The target is the copper chaperone PCu(A)C from Thalassotalea.

Target sequence: MKIRFSIAVLLSTFLSFNAFSAELLVSEQYVRETIPGTEISSAYMIITNTSAKAVKLTAVTSSVSERIEMHEHVMTSDMMKMQQVQSIIINAGDNVVLQPHGYHIMIFNLQQPLTANTEISMMLHFDNQPSMKIKVPVKGLNKPAKRHQP

Starting binder: MSEVERFVEDAQKKIESADPEELEELIMALIKEAKKRGASKELIEKIQILLHFLHEFKEDPDISEEIIAKMLKAFKVTFKFVLNEFEKEFQ

In silico complex, binder last:
Amino acid sequence: MKIRFSIAVLLSTFLSFNAFSAELLVSEQYVRETIPGTEISSAYMIITNTSAKAVKLTAVTSSVSERIEMHEHVMTSDMMKMQQVQSIIINAGDNVVLQPHGYHIMIFNLQQPLTANTEISMMLHFDNQPSMKIKVPVKGLNKPAKRHQP
Amino acid sequence: MSEVERFVEDAQKKIESADPEELEELIMALIKEAKKRGASKELIEKIQILLHFLHEFKEDPDISEEIIAKMLKAFKVTFKFVLNEFEKEFQ
Repeated sequence: MKIRFSIAVLLSTFLSFNAFSAELLVSEQYVRETIPGTEISSAYMIITNTSAKAVKLTAVTSSVSERIEMHEHVMTSDMMKMQQVQSIIINAGDNVVLQPHGYHIMIFNLQQPLTANTEISMMLHFDNQPSMKIKVPVKGLNKPAKRHQP
Repeated sequence: MSEVERFVEDAQKKIESADPEELEELIMALIKEAKKRGASKELIEKIQILLHFLHEFKEDPDISEEIIAKMLKAFKVTFKFVLNEFEKEFQ
């Protein structure tokens, strides 16, 4: 009992310091390695809002490009398109998943390739919260599916 | 028929029966051809967005075969539309 009590007090103190910083949490962030011969990439993440107020992600910036946009996948009857959105809402006590076939971040006009096993910085801008700087690892390309014969 | 018209016609024929690897090869060829001919930045960006869509299929291993087939069908329609835009820039 005595040792367990002392450990609990230390953990309690540690958690108190962490709680001061955590209204928005970003997790599972990555950006794709650039496909050779192209100047675009995309980034993905989970944004969790532990606060009592809805928050809007209104912009994403990074030194890797002057043109970074929030997009969503739009499926019309017979065509595939992306549509830029002006903001992404993260409801109070909820999360938003930015993922390949949903909401995601597009990076245009890359002057330098993004290389796997490196890291970039991004700044997330919000309507009612201070901006957040995050570190975003560059993930290697996945291979296309193998050719399938009928 | 111009070289561009022949390129577009050949690509149009190949798209219908193409698998994802063949589609990637066709898009990469189109990017190369568009850059070589000095196509607009807007058009080159649209072609690169096609390649982005194709690679997105690989990011979710749990995506159903039905959804993949629907997305692939819509992708091929979009690709043909972009090929026509490429052809128009050089008419």

All structures and binding outcomes here are computed predictions rather than measurements.

## Trial 1: E21F+F75N

The predicted verdict on E21F+F75N is that binding holds steady. In the binder's second helix, Glu21 only grazes target Pro144 and Arg147, while Phe21 rests against Pro144. In the fourth helix, replacing Phe75 with a small, polar asparagine gives up a contact with target Met80. The mutations may offset each other, or both may matter little. The starting binder remains the working design.

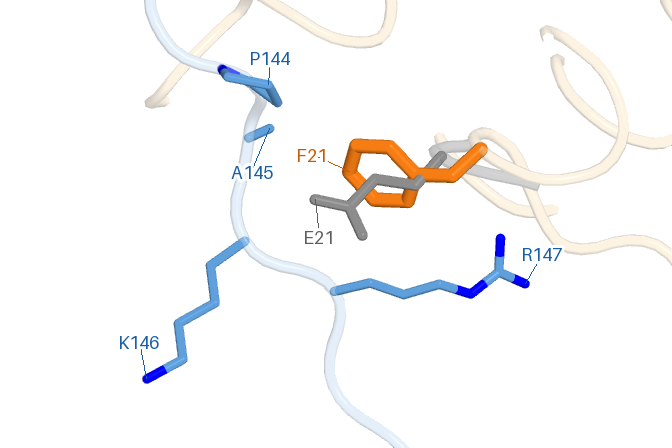
E21F near target Pro144 and Arg147, with the old side chain in gray, the new one in orange and target residues in blue. Throughout, dashed lines are the polar contacts of just the one model drawn; a bond that most other predictions lack is treated as absent in the text.

## Trial 2: E22L+F53V

The expected effect of E22L+F53V is that binding gets neither stronger nor weaker. Binder position 22 makes no lasting contact as either residue. Phe53, in the third helix, lies against target His73, Met80, Lys81 and Met82, and the smaller valine reaches only Met80. That loss has no apparent cost, perhaps because binder His52 picks up target Ile40. Neither mutation is kept.

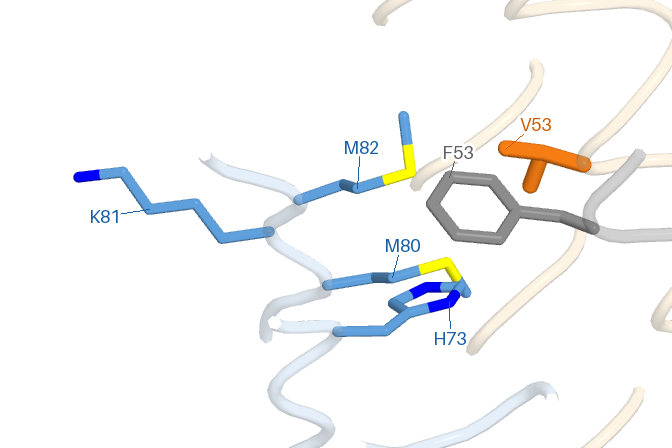
F53V beside target His73, Met80, Lys81 and Met82.

## Trial 3: Q48M

The predicted affinity of the Q48M variant comes out even with the working design. Gln48, in the binder's third helix, nestles against target Thr38 and Ile40 and hydrogen-bonds to the backbone and side chain of Glu39. Methionine keeps the packing but loses those bonds. A new hydrogen bond from binder Glu56 to the backbone of target His101 may compensate. Gln48 stays.

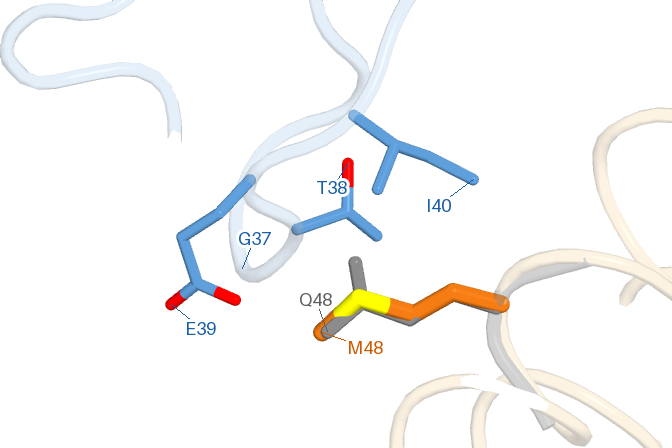
Q48M with target Thr38, Glu39 and Ile40.

## Trial 4: H52I+E59R

H52I+E59R is predicted to make no difference to binding. At binder position 52, isoleucine trades histidine's contact with target Met106 for Ile40 and Ser41. Farther along the third helix, Glu59 has a salt bridge with target Arg32, which Arg59 replaces with a meeting of like charges. That should be unfavorable, though new packing nearby may mask it. The pair is set aside.

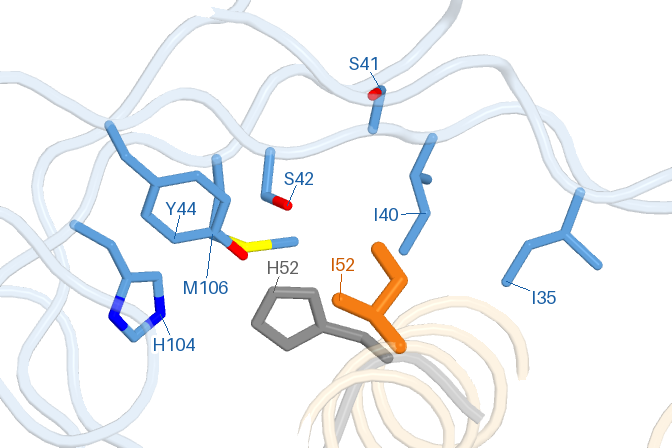
H52I among target residues including Ile40, Ser41 and Met106.

## Trial 5: F53W

Set against the working design, the F53W variant is indistinguishable in predicted binding. Tryptophan touches the same target residues as the binder's phenylalanine: His73, Met80, Lys81 and Met82. With valine also tolerated in trial 2, this spot seems to accept hydrophobic side chains of quite different sizes. Phe53 stays.

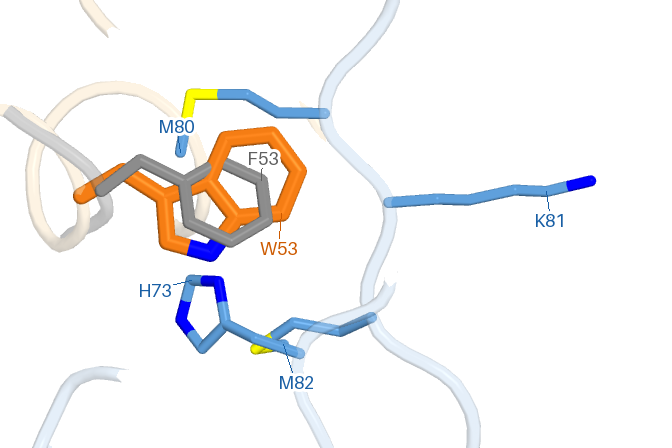
F53W against target His73, Met80, Lys81 and Met82.

## Trial 6: E21D

For E21D, the computed verdict is no change in binding. The shorter aspartate keeps the negative charge but loses the faint contact that binder Glu21 has with target Pro144 and Arg147. As trial 1 also suggests, this position seems too peripheral to matter much. The mutation is dropped.

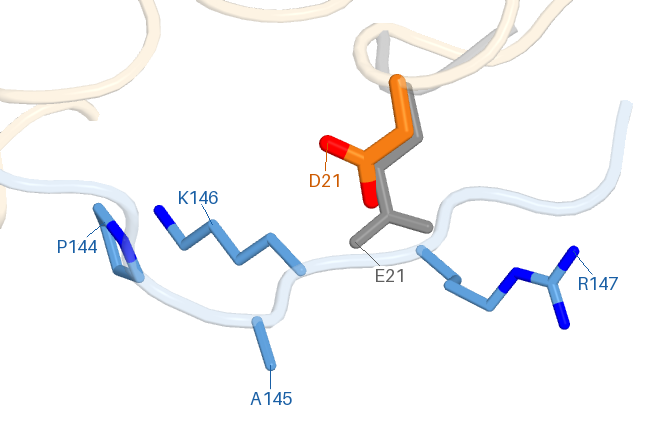
E21D near target Pro144 and Arg147.

## Trial 7: M71F

M71F is expected to leave binding neither stronger nor weaker. In the binder's fourth helix, Met71 touches target Met75, whereas Phe71 leans on Met80 in the same loop. Binder Phe57 meanwhile leaves Met80, and backbone hydrogen bonds form to target Ala145 and Arg147. Hydrophobic contact seems to be reshuffled more than added, and Met71 stays.

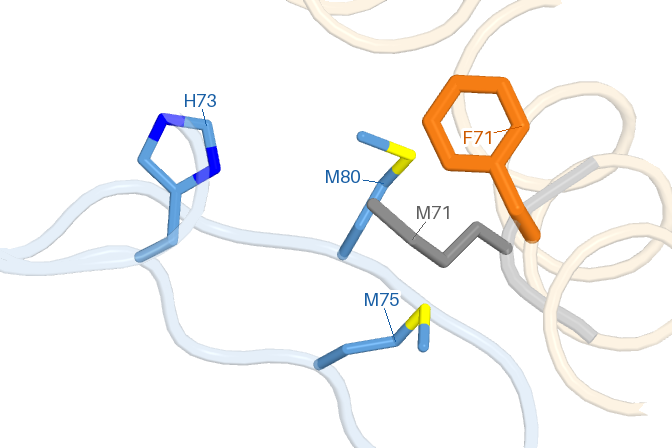
M71F with target His73, Met75 and Met80.

## Trial 8: A74K

In predicted affinity, the A74K variant comes out ahead of the working design. Ala74, in the binder's fourth helix, touches only target Met79. Lysine stretches along Asp78, Met79 and Met80 and hydrogen-bonds to the backbone of target Met75 and Ser77.

The chemistry suggests why this helps. Loops often leave backbone carbonyls exposed, and lysine can offer them a charged amine while its long carbon chain lies against the methionines. Binder His52 also gains a hydrogen bond to target His104. A74K joins the working design.

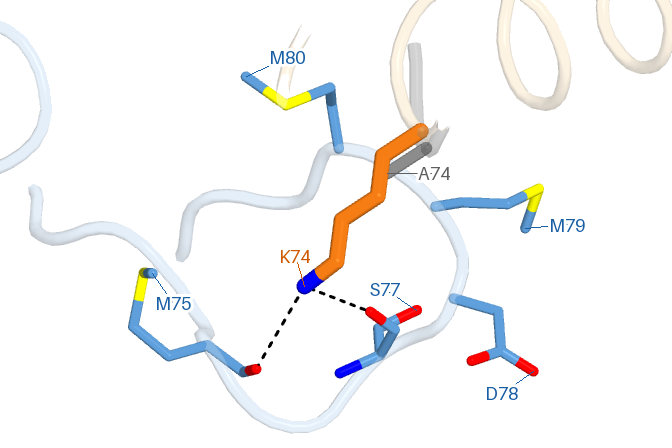
A74K along the target loop containing Met75, Ser77, Asp78, Met79 and Met80.

## Trial 9: E59I+F75Y

E59I+F75Y is predicted to improve binding. In the working design, binder Glu59 forms a salt bridge with target Arg32, hydrogen-bonds to Tyr30 and touches Pro100. Isoleucine gives these up and lies against target Lys143. Binder Tyr75 touches target Met80, just as phenylalanine does.

The binder also shifts on the target. Its Ile49 now meets target Ile40, its Leu50 meets Met80, and its His52 leaves the hydrogen bond with His104 and rests against Arg32. This new seating may explain the gain, but neither mutation can be credited alone. Both are carried forward.

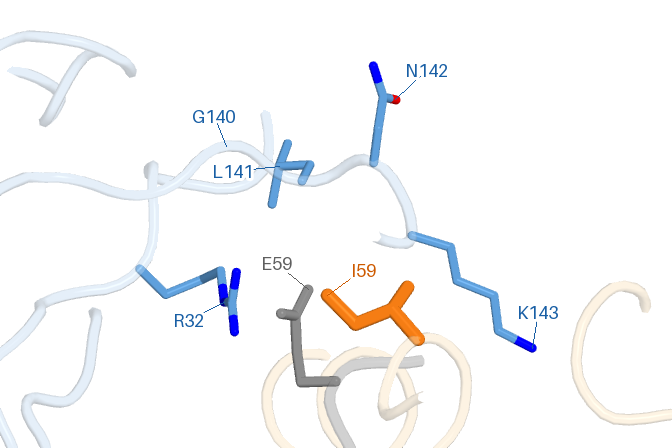
E59I with target Arg32, Leu141 and Lys143, the old binder overlaid on the new pose.

## Trial 10: F57T

When F57T is compared with the working design, modelled binding is essentially the same. Phe57, in the binder's third helix, covers target Pro100 and His101, while threonine only brushes His101. Either the ring contributes little, or a new hydrogen bond from binder His52 to target Tyr44 makes up for it. Phe57 is retained.

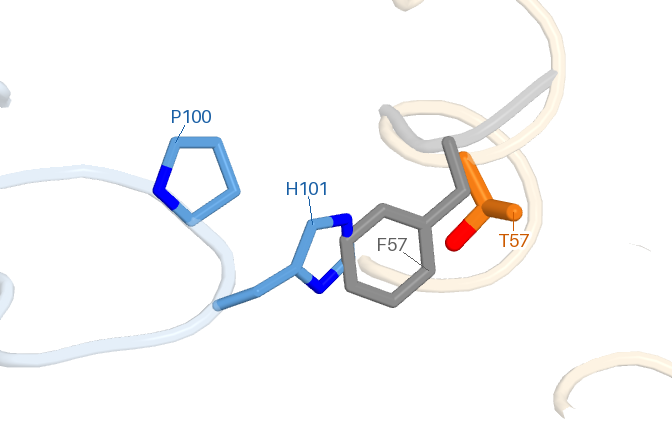
F57T beside target Pro100 and His101.

## Trial 11: E45W

The forecast for E45W is steady binding. Glu45, early in the binder's third helix, pairs with the charge of target Arg67 and touches Phe108. Tryptophan loses the salt bridge but spreads across target Ile40, Arg67, Phe108 and Asn109. Broader packing appears to be a fair exchange for the charge pair, and Glu45 stays.

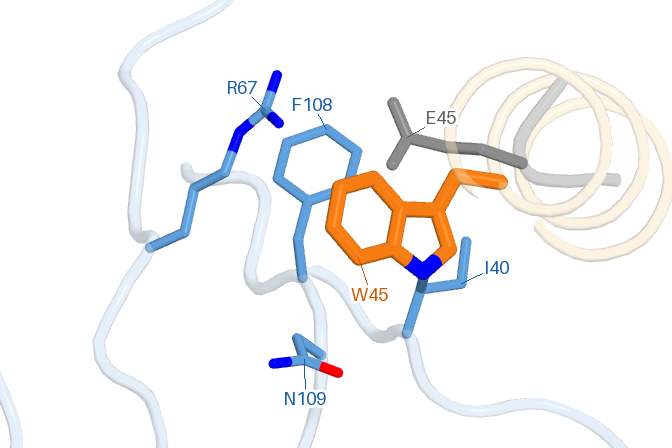
E45W with target Ile40, Arg67, Phe108 and Asn109.

## Trial 12: K35F

The predicted effect of K35F is that binding gets weaker. Lys35, in the binder's second helix, hydrogen-bonds to the backbone of target Gly37 and forms a salt bridge with Glu39. Phenylalanine can do neither and merely skims Gly37.

The binder shifts, losing the hydrogen bond from its Gln48 to target Glu39, along with the Ile49 and Leu50 contacts gained in trial 9. The lysine may therefore help hold the whole arrangement in place, and it is kept.

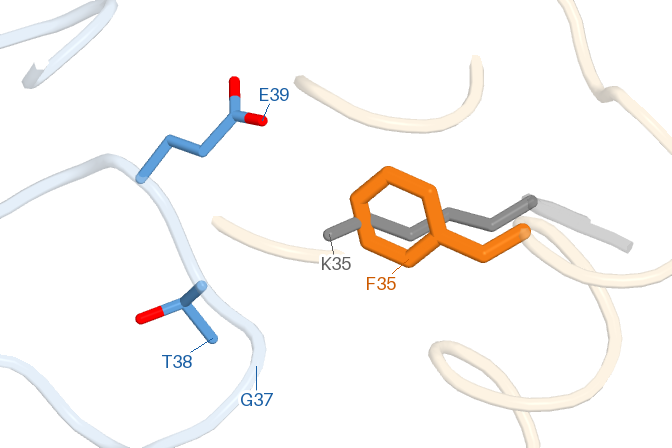
K35F beside target Gly37, Thr38 and Glu39.

## Trial 13: K35L+V77A

The expected affinity of the K35L+V77A variant falls behind the working design. Binder Leu35 loses the lysine's bonds to target Gly37 and Glu39 and finds no stable partner. In the fourth helix, Val77 sits against target Met79, while alanine hardly reaches Asp78 or Met79.

The binder shifts and sheds the same neighboring contacts as in trial 12. That points toward the missing lysine, though V77A may contribute. Neither mutation is adopted.

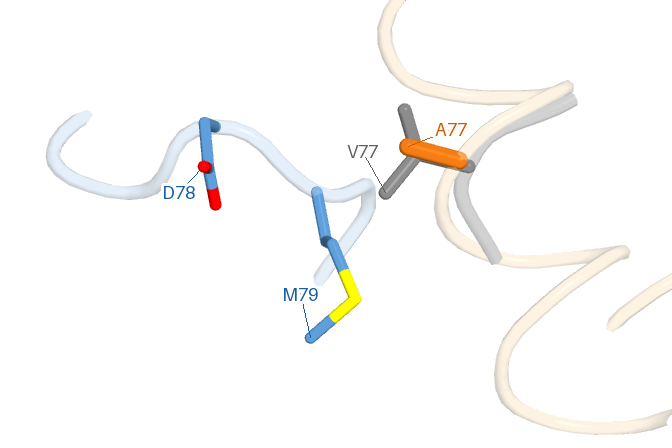
V77A near target Asp78 and Met79.

## Trial 14: H55N+P61T

H55N+P61T is expected to impair binding. His55, in the binder's third helix, lies against target Ile35 and Leu141 and hydrogen-bonds to the Leu141 backbone. Asn55 loses these contacts, bonding instead through its own backbone to target Arg32. In the following binder loop, Pro61 rests on target Pro144, whereas threonine only grazes Pro100 and His101.

The binder moves, and its Ile49 and Leu50 again lose target Ile40 and Met80. Either mutation could be responsible, so the working design keeps both original residues.

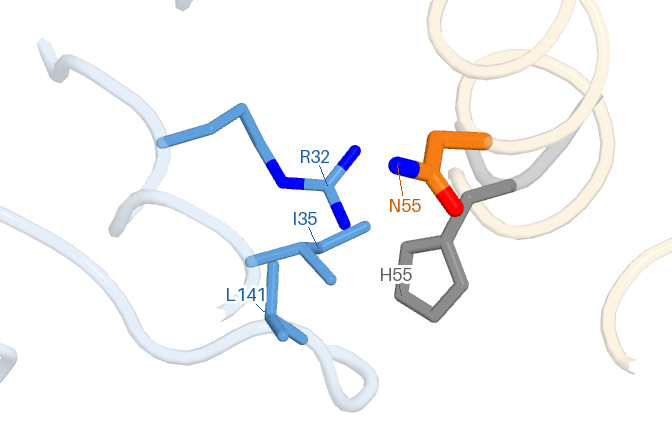
H55N with target Arg32, Ile35 and Leu141.

## Trial 15: Y75A

Next to the working design, the Y75A variant shows no clear difference in predicted binding. Alanine still touches target Met80, and binder Phe57, Met71 and Lys74 gain contact with that methionine too. The tyrosine ring seems dispensable, perhaps because its neighbors fill in. This hints that E59I matters more in trial 9, without proving it. Tyr75 stays.

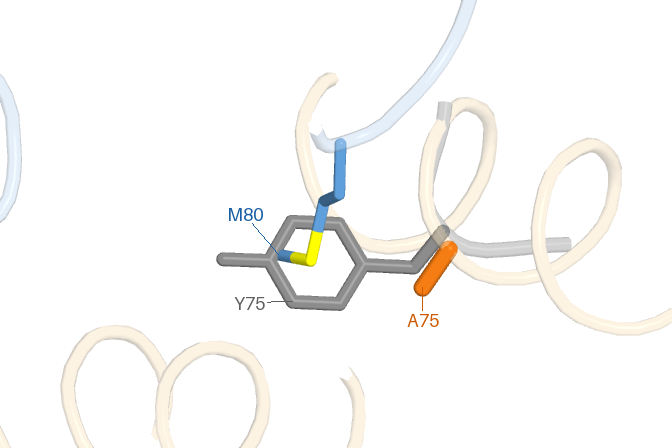
Y75A next to target Met80.

## Trial 16: H52W

The computed verdict on H52W is that binding worsens. Binder His52 fits against target Arg32, Ser41 and Ser42 and hydrogen-bonds to Ser42. Tryptophan keeps that bond but leaves Arg32 and Ser41 for Ile40, Met82, His104 and Met106.

Its reach is wider, yet binder Ile49, Leu50 and Phe53 lose their contacts with target Ile40, Met80 and Pro100, respectively. The large ring plausibly crowds the middle of the interface, which would fit the smaller isoleucine being tolerated in trial 4. His52 stays.

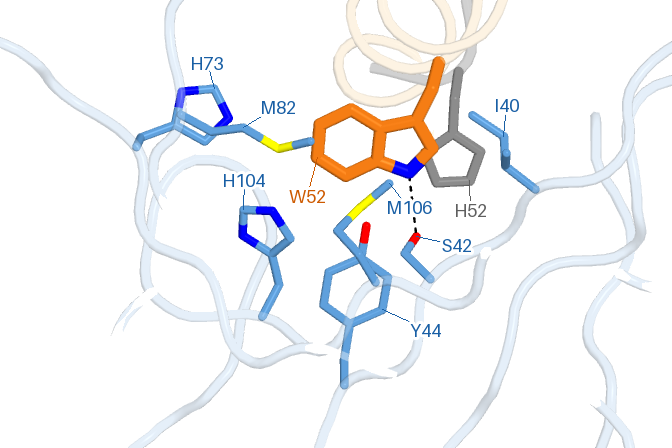
H52W among target residues including Ile40, Ser42, Met82, His104 and Met106.

## Trial 17: K74D+Y75F

K74D+Y75F is predicted to weaken binding. Binder Asp74 still touches target Asp78 and Met79, but it loses lysine's hydrogen bonds to the backbone of Met75 and Ser77 and brings a negative charge near Asp78. Binder Phe75 keeps the contact with target Met80, while Ile49 and Leu50 lose their partners once more.

Since even alanine is tolerated at binder position 75, K74D is the likelier cause, although it is not tested alone. Neither mutation is kept.

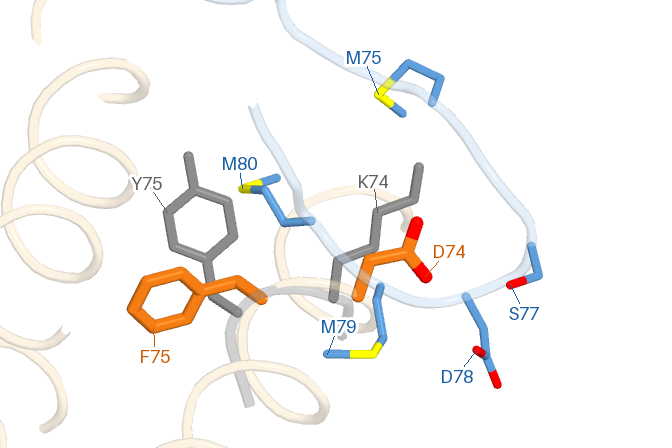
K74D+Y75F beside target Met75, Ser77, Asp78, Met79 and Met80.

## What the target wants

The best design overall comes from trial 9 and carries E59I+A74K+F75Y. It is predicted to bind far better than the starting binder, with a confidently modelled interface.

Final binder: MSEVERFVEDAQKKIESADPEELEELIMALIKEAKKRGASKELIEKIQILLHFLHEFKIDPDISEEIIAKMLKKYKVTFKFVLNEFEKEFQ

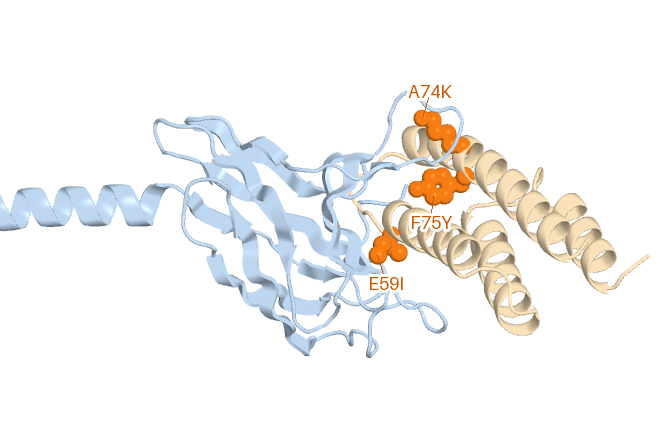
The final complex, with the target in pale blue, the binder in pale orange and side chains that differ from the start as orange spheres.

The predictions favor a long, positively charged side chain at each of two target loops. Binder Lys35 engages target Gly37 and Glu39, and binder Lys74 bonds to the backbone of the methionine-rich loop. Variants with a hydrophobic residue at 35 or an acid at 74 are predicted to bind less well.

Between these anchors, the models favor close packing along the binder's third helix: Ile49 against target Ile40, Leu50 against Met80, and a modest side chain such as histidine at 52, where tryptophan is best avoided. The Ile49 and Leu50 contacts disappear in every variant with weaker predicted binding, even when the newcomer itself touches more of the target. Binder His55, Ile59 and Pro61 meet the target stretch from Leu141 to Pro144 and look worth preserving, though the evidence comes from paired mutations.

Binder positions 21, 45, 48, 53, 57, 71 and 75 appear more forgiving, and extra bulk at 45, 53 or 71 brings no predicted gain. Above all, the predictions favor side chains that grip the target's loops while leaving the central helix's packing undisturbed.